Reading a Binder Surface on Mini-ribonuclease 3

Two aspartates, one turn apart on the same helix, give this site its character: a small patch of negative charge bordered by greasy and aromatic side chains. They belong to Mini-ribonuclease 3 from Lachnospiraceae, a bacterial enzyme that cuts RNA. The binder is a 63-residue miniprotein of three helices joined by short loops. All structures and binding effects here come from computer modelling of the interface; nothing has been measured.

Target, Mini-ribonuclease 3: MSLRLPPKDWTQYPPLSLAWIGDTVYDLIVRSVLLRRGMTNPDRLHRKASGIVNARSQAALMGRIRERLTEEERAVYRRGRNAKPAHKAKNAEIVEYLEATGFECLIGYLYLTRQYERLMELVREQLEA
Binder, starting design: MSEEFERRLEELFEELRKYLEPVEDLERIFYEWAKVAKSPEQEEIILSKLRKLIEGVKAAASQ

Co-folded model of the target and the binder:
Amino acid sequence: MSLRLPPKDWTQYPPLSLAWIGDTVYDLIVRSVLLRRGMTNPDRLHRKASGIVNARSQAALMGRIRERLTEEERAVYRRGRNAKPAHKAKNAEIVEYLEATGFECLIGYLYLTRQYERLMELVREQLEA
Amino acid sequence: MSEEFERRLEELFEELRKYLEPVEDLERIFYEWAKVAKSPEQEEIILSKLRKLIEGVKAAASQ
């Protein structure tokens, strides 16, 4: 179980809440991989992780994985992309911001539904670099 | 790791566990990251990220 509260259909969760969860989950996955590769210098870790998890990089990854998504995964991504965000990232282009929000919503969904192998499958090539 | 920073992490994980279980993999990653933090600024980045996760799961739970 991903939450202590009774499970709900994922469409009942606000897409921005899923995106907030996905933002943190993805950041942690990236940092875990970098740490396991020996990147223990905190400034290098932060700079490298930030370069991987920024909106532009997330949008590019989303473009590479879009054709491999199931119909349900694509629906989750679209809900996140089409959500009206409370705030935009300063200096991010609107297209990249919306794509990144869709990506984070998808990651949050996969995490909360315990689809960890699928999550890693979708992001593996970005992390192998 | 300072005793104050560790105590703040523990407090936030207690809060997170009210809404999300299991959290052991996430907790392990946060502590691995915390072990390499060398400044209050780096410690705050970690705490800020954990607070954001808590806010996200609280918002998801309120629907």

The aspartates are D23 and D27. In the starting model, binder K49 forms salt bridges with both, and K52 forms another with D23. Around them, binder L53 lies against target I21 and T24, F30 and W33 meet L28, and Q42 reaches P42 and D43. Each variant below is compared with the working design, the best one so far, and replaces it only if predicted to be better.

L20 sits in the loop after the binder's first helix, with its greasy side chain against target L3. What does the swap L20Q, to a polar side chain of similar length, do?
Result: The modelled interaction gets weaker, so L20 stays. Q20 turns to target Y111 and hydrogen-bonds with it, but the contact with L3 is gone. Probably the new bond does not repay the lost greasy contact.

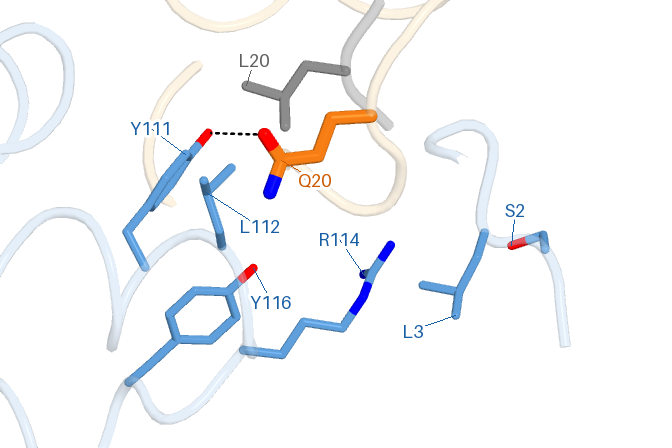
L20Q near target L3, Y111 and R114, with the old side chain gray, the new one orange and the target's residues blue. Throughout, dashed lines are the polar contacts of just the one model drawn; the text goes by what most predictions agree on, which may be fewer bonds.

L53, in the binder's third helix, lies against target I21 and T24. How does the swap L53W, to a much larger aromatic, fare?
Result: The predicted effect is strongly negative, and the working design is unchanged. The model cannot place W53 reliably, so no new contacts can be read. Tryptophan's bulk may be too much for a space that leucine fills.

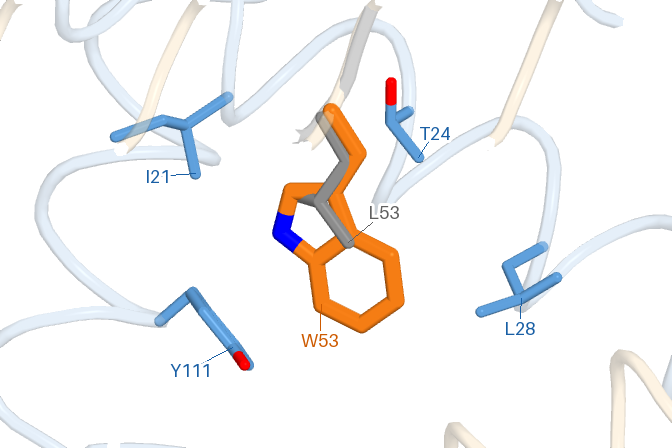
L53W beside target I21, T24, L28 and Y111.

K49, also in the third helix, holds salt bridges to target D23 and D27. What if the swap K49E reverses its charge?
Result: Much weaker, according to the model; K49 is kept. E49 has no dependable position. The likely reason is simple: a negative side chain facing two aspartates meets repulsion where lysine found attraction.

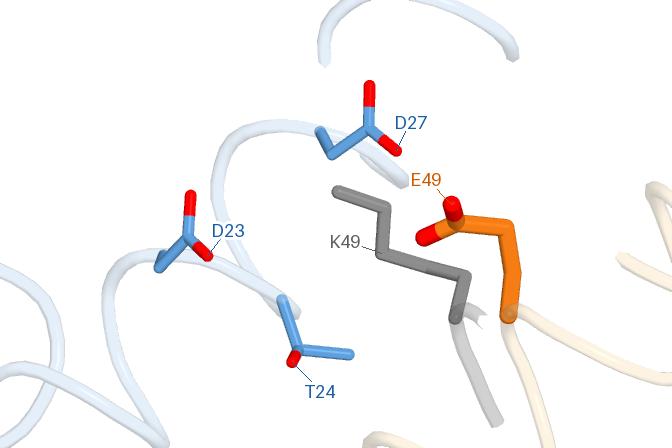
K49E facing target D23, T24 and D27.

F30, in the second helix, rests on target L28. Does the swap F30W, from one aromatic to a larger one, change the picture?
Result: It does, and for the worse: the modelled interaction weakens greatly, and F30 remains. The position of W30 is left uncertain. Since both residues are aromatic, the added size is the more likely problem.

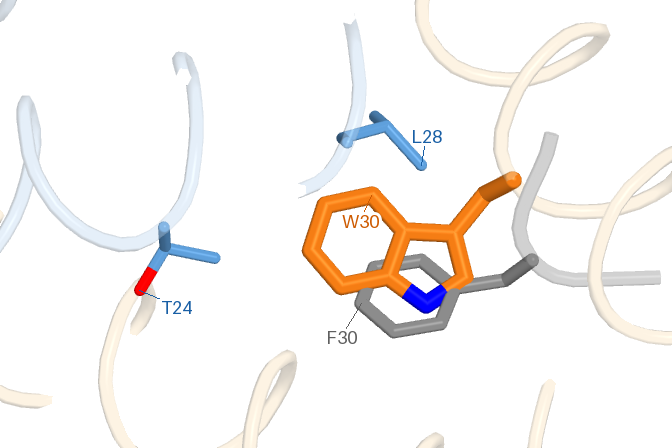
F30W next to target T24 and L28.

Back at L53, against target I21 and T24, the swap L53E offers a negative charge in place of a greasy side chain. What follows?
Result: A large negative effect is predicted, so leucine stays. Here too the model gives no trustworthy placement for the new residue. Glutamate's charge is probably poorly suited to a spot beside isoleucine.

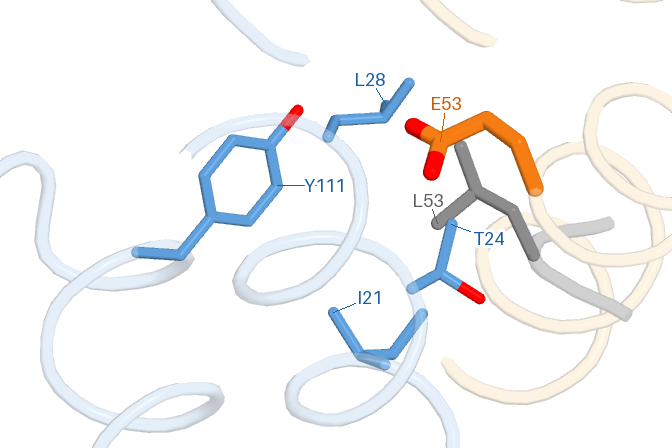
L53E beside target I21, T24, L28 and Y111.

I29, in the second helix, lies against target L28 and S32. What does the swap I29A, which trims the side chain to a single methyl group, bring?
Result: The modelled interaction gets stronger, and A29 enters the working design. Alanine only grazes L28 and S32, while the backbone of K49 gains a hydrogen bond to target T24. Less bulk at 29 may let the helices settle closer, though the contacts alone do not prove it.

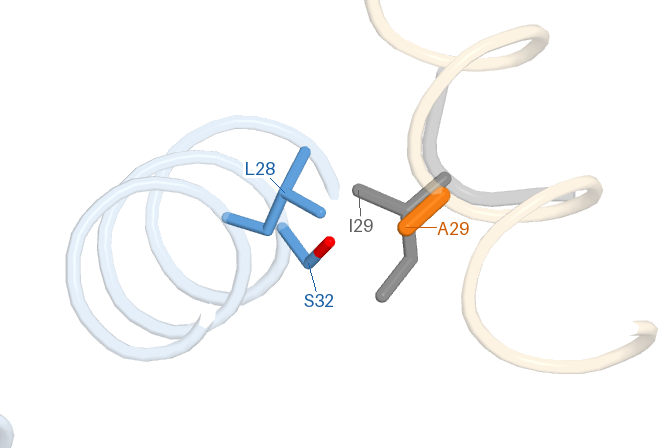
I29A near target L28 and S32.

L53 still touches target I21 and T24. What happens with the swap L53P, which puts a proline within the third helix?
Result: The predicted effect is sharply negative; L53 is retained. P53 touches the same two target residues, and the backbone of G56 even gains a hydrogen bond to S17. Contacts therefore do not explain the drop; proline's poor fit inside a helix may.

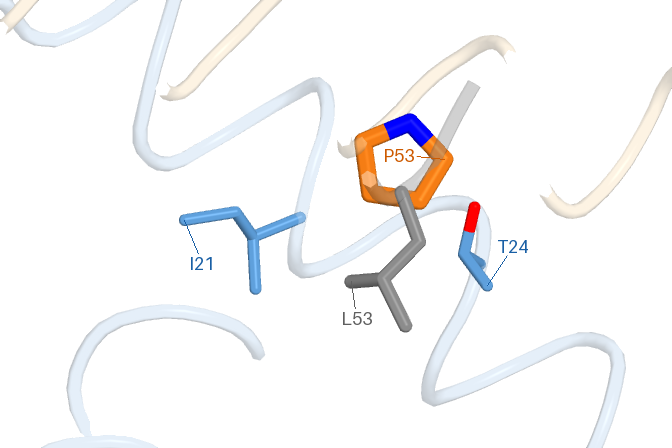
L53P beside target I21 and T24.

L26, near the start of the second helix, rests on target Y111. How does the swap L26K, greasy to positively charged, turn out?
Result: The model expects a far weaker interaction, and L26 stays in place. It settles on no clear position for K26. A charged side chain is probably a poor replacement for a greasy one beside an aromatic ring.

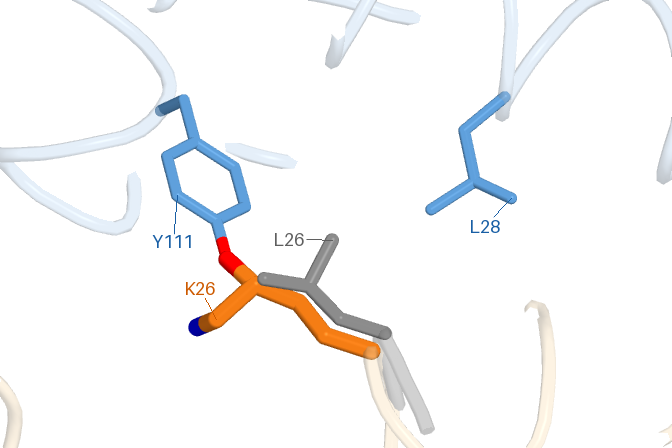
L26K near target L28 and Y111.

E21, in the first loop, makes a hydrogen bond from its backbone to target R114. What does the swap E21V, which removes a negative charge, do?
Result: The modelled interaction becomes weaker, so E21 is kept. V21 merely skims L5, L112 and R114, and its backbone bond is lost. Neighboring P22 gains contacts with Y111 and Y116, evidently not enough to compensate. Losing a negative charge near an arginine may also matter.

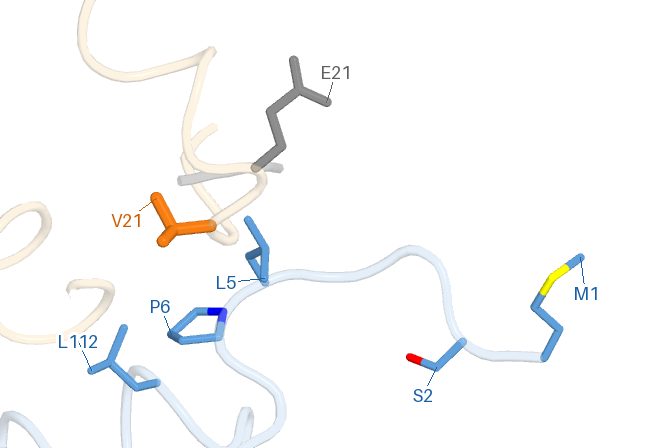
E21V among target residues M1, S2, L5, P6 and L112.

A60, near the end of the third helix, lightly touches target L5, Y13, P14 and S17. Does the swap A60I, to a larger greasy side chain, matter?
Result: Hardly: the predicted effect is close to neutral, and A60 remains. I60 makes fuller contact with Y13, S17 and L18. The extra greasy surface looks favorable, yet the contacts do not show why the overall prediction stays level.

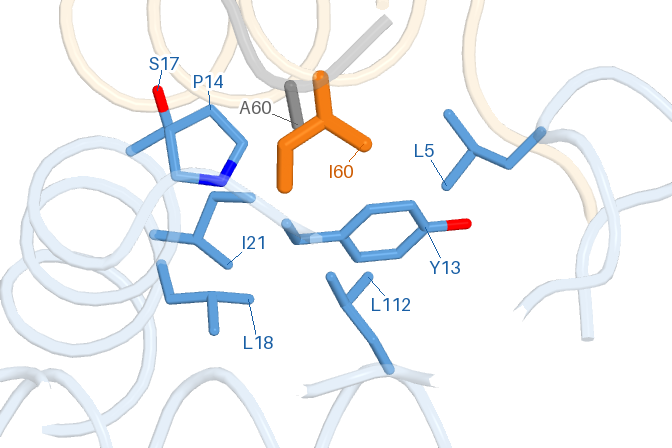
A60I near target Y13, P14, S17 and L18.

P22, in the first loop, brushes target Y111 and R114. What if the swap P22G replaces this rigid residue with the smallest and most flexible one?
Result: A positive effect is predicted, and G22 joins A29 in the working design. Glycine still has only slight contact, now with R114 and Y116. Binder R28 is no longer close to target R36, which has the same charge, but the contacts do not clearly account for the gain.

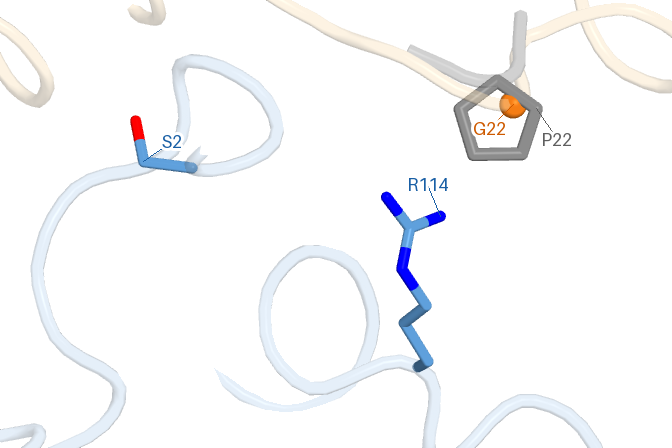
P22G near target S2 and R114.

A29, now part of the working design, lies against target L28. What does the swap A29P do within the second helix?
Result: The modelled interaction weakens, and A29 stays. P29 has only faint contact with L28 and S32. Proline tends to disturb a helix, which is a plausible reason.

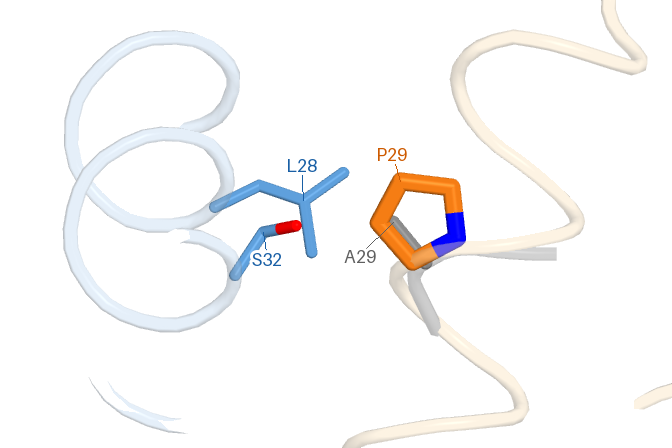
A29P near target L28 and S32.

V57, in the third helix, rests on target I21. Can the swap V57Y, to a large aromatic with a hydroxyl group, find a place here?
Result: The prediction is strongly negative, and V57 is kept. Y57 holds on to I21 and adds L112, but other contacts disappear: the E21 backbone bond to R114, L26 against L28, and the salt bridge from binder E32 to target R36. The larger side chain may displace its surroundings.

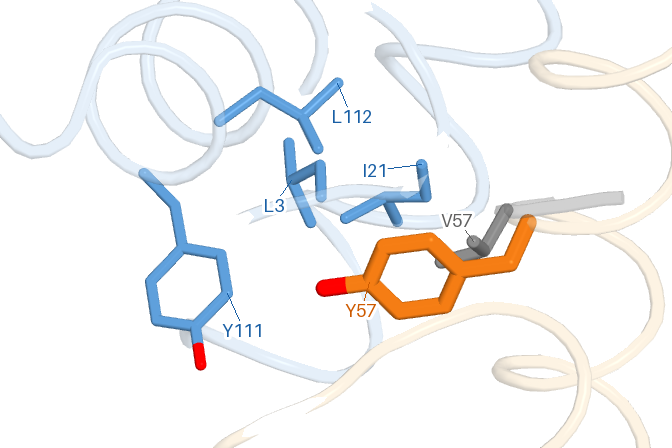
V57Y beside target L3, I21, Y111 and L112.

Q42, at the start of the third helix, lies against target P42 and hydrogen-bonds with D43. What does the swap Q42V, polar to greasy, do?
Result: A much weaker interaction is modelled, so Q42 stays. V42 has no reliable placement. Valine's side chain cannot form a hydrogen bond with D43, which probably contributes.

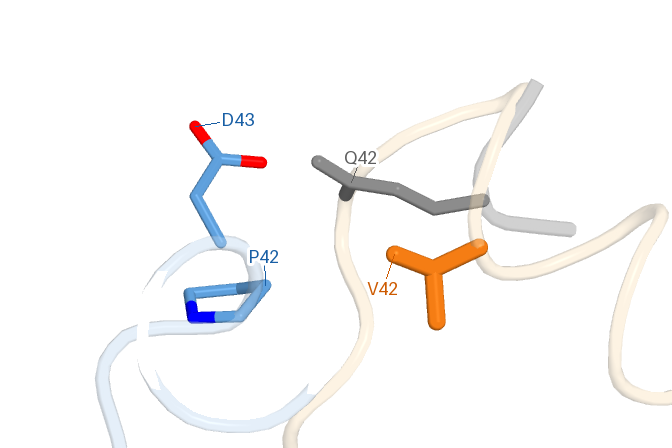
Q42V near target P42 and D43.

Now two swaps together, K18W + G56K. K18, in the first helix, just reaches target R4; G56, in the third, skims S17, W20 and I21. What does the pair do?
Result: The pair is predicted to be far weaker, and neither swap is kept. W18 finds no lasting contact with the target, while K56 lies against W20. Elsewhere, K52 loses its salt bridge with D23 and Q63 its contact with P14. The lost charge pairing may matter, but the two swaps cannot be judged separately.

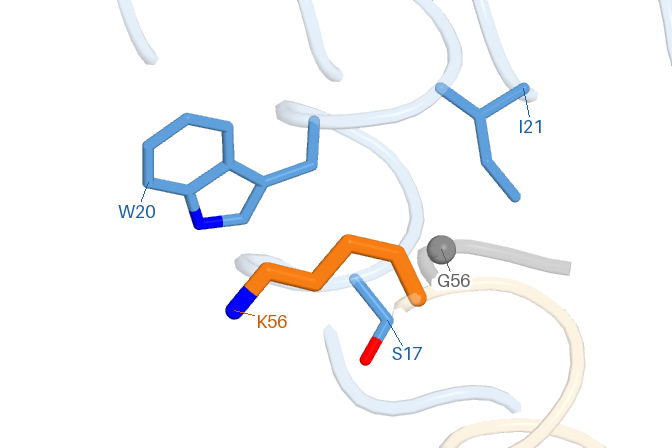
G56K, one of the paired swaps, near target S17, W20 and I21.

L20 returns, now lightly touching target L5, Y111 and L112. What does the swap L20E, which adds a negative charge, achieve?
Result: The modelled interaction drops steeply, and L20 remains. E20 does form a salt bridge with R114, but L26 loses its contact with L28. As with glutamine earlier, a new polar contact seems not to make up for a lost greasy side chain.

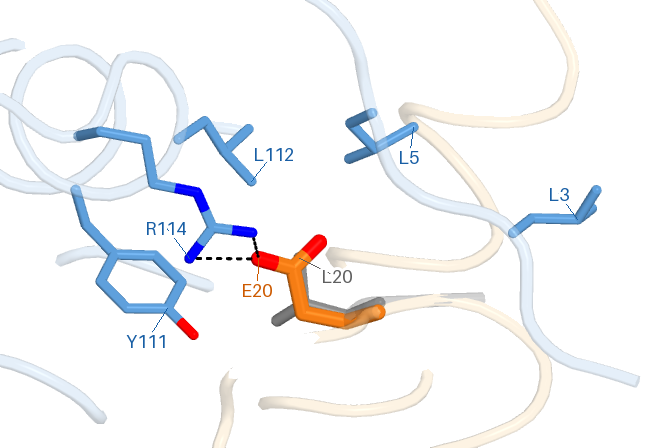
L20E near target L3, L5, Y111, L112 and R114.

L53 is against target I21 and T24 as before. Is the swap L53V, to a slightly smaller greasy side chain, tolerated?
Result: No; the predicted effect is markedly negative, and leucine stays. V53 keeps T24 but loses I21, while A60 gains contact with Y13. Valine is probably too short to cover both neighbors.

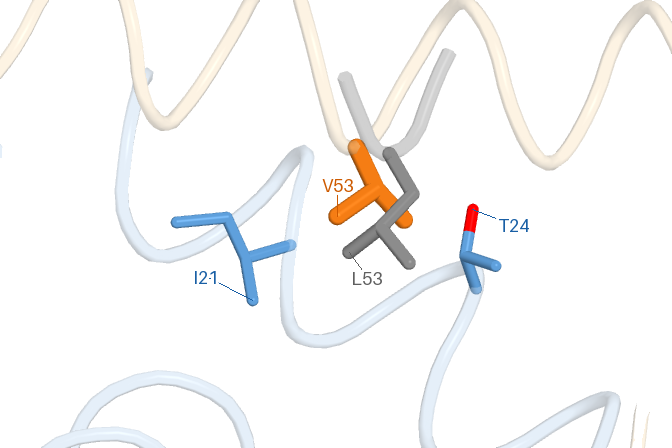
L53V beside target I21 and T24.

A59, in the third helix, lightly touches target P14 and S17. What does the swap A59I, to a larger greasy side chain, contribute?
Result: The predicted effect is positive, and I59 joins the working design. It lies firmly against P14, S17 and W20, and L20 regains contact with L3. More greasy surface beside proline and tryptophan is the likely benefit.

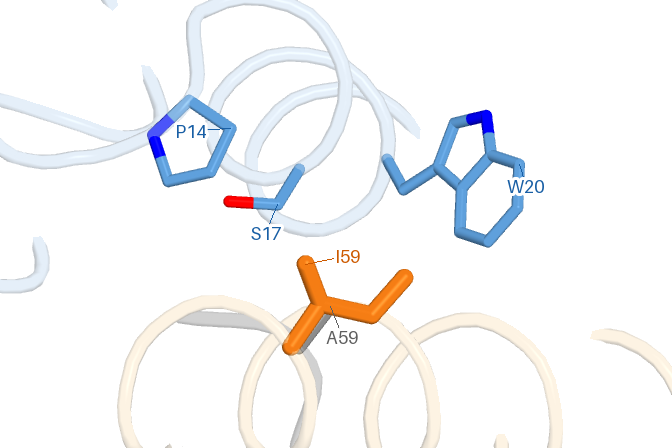
A59I near target P14, S17 and W20.

Two swaps come together again, I45Y + A60I, both in the third helix. I45 just touches target H46; A60 brushes L5, K8, Y13, P14 and S17. How does the pair fare?
Result: The modelled interaction gets stronger, and both swaps are kept. Y45 hydrogen-bonds with D27 and lies against H46, while I60 reaches L3, Y13, S17 and L18. R17 and E21 lose their contacts with target R4. Added polar and greasy contacts may both help, but the pair does not show how much each contributes.

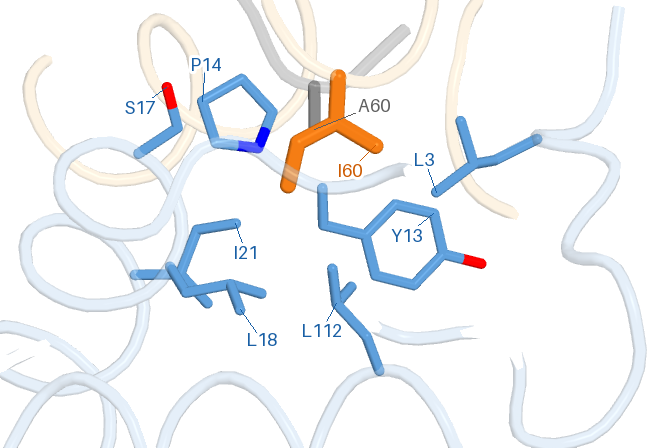
A60I, one of the paired swaps, near target L3, Y13, S17 and L18.

The working design at this point is the best overall, predicted to be far better than the start. It carries I29A, P22G, A59I, I45Y and A60I.

Binder, final design: MSEEFERRLEELFEELRKYLEGVEDLERAFYEWAKVAKSPEQEEYILSKLRKLIEGVKIIASQ

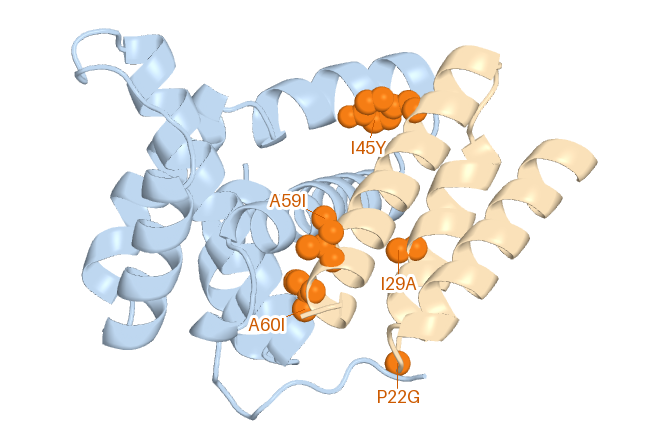
The whole final complex, with the target pale blue, the binder pale orange and the side chains that differ from the start shown as orange spheres.

What, then, does this target want from a binder? The predictions favor a positive charge facing D23 and D27: K49 serves there, and reversing its charge is heavily penalized. K52 also pairs with D23, though no variant tests it directly. Position 42 favors glutamine, which can hydrogen-bond with D43, over valine.

Around that charged patch, the predictions favor greasy side chains of fitting size. Leucine at 53 covers I21 and T24, and tryptophan, glutamate, proline and valine are all predicted to be much worse. Phenylalanine at 30 is favored over tryptophan, and valine at 57 over tyrosine. Leucine is favored over lysine at 26, and over glutamine or glutamate at 20, even though both polar replacements find new partners.

Size has to be judged place by place. Position 29 favors small alanine over isoleucine or proline, whereas 59 favors isoleucine against P14, S17 and W20. At 60, isoleucine alone is about neutral in an earlier working design; it later arrives with Y45 in a favorable pair, so the credit stays shared. In the first loop, glutamate is favored over valine at 21 and glycine over proline at 22, the latter without a clear reason.

The predictions advise against negative charge opposite the aspartates, polar or charged replacements at the greasy positions tested, oversized aromatics at 30, 53 and 57, and proline at 29 or 53 within the helices. They also caution that a new contact is not a gain in itself: several variants make one and are still predicted to bind less well.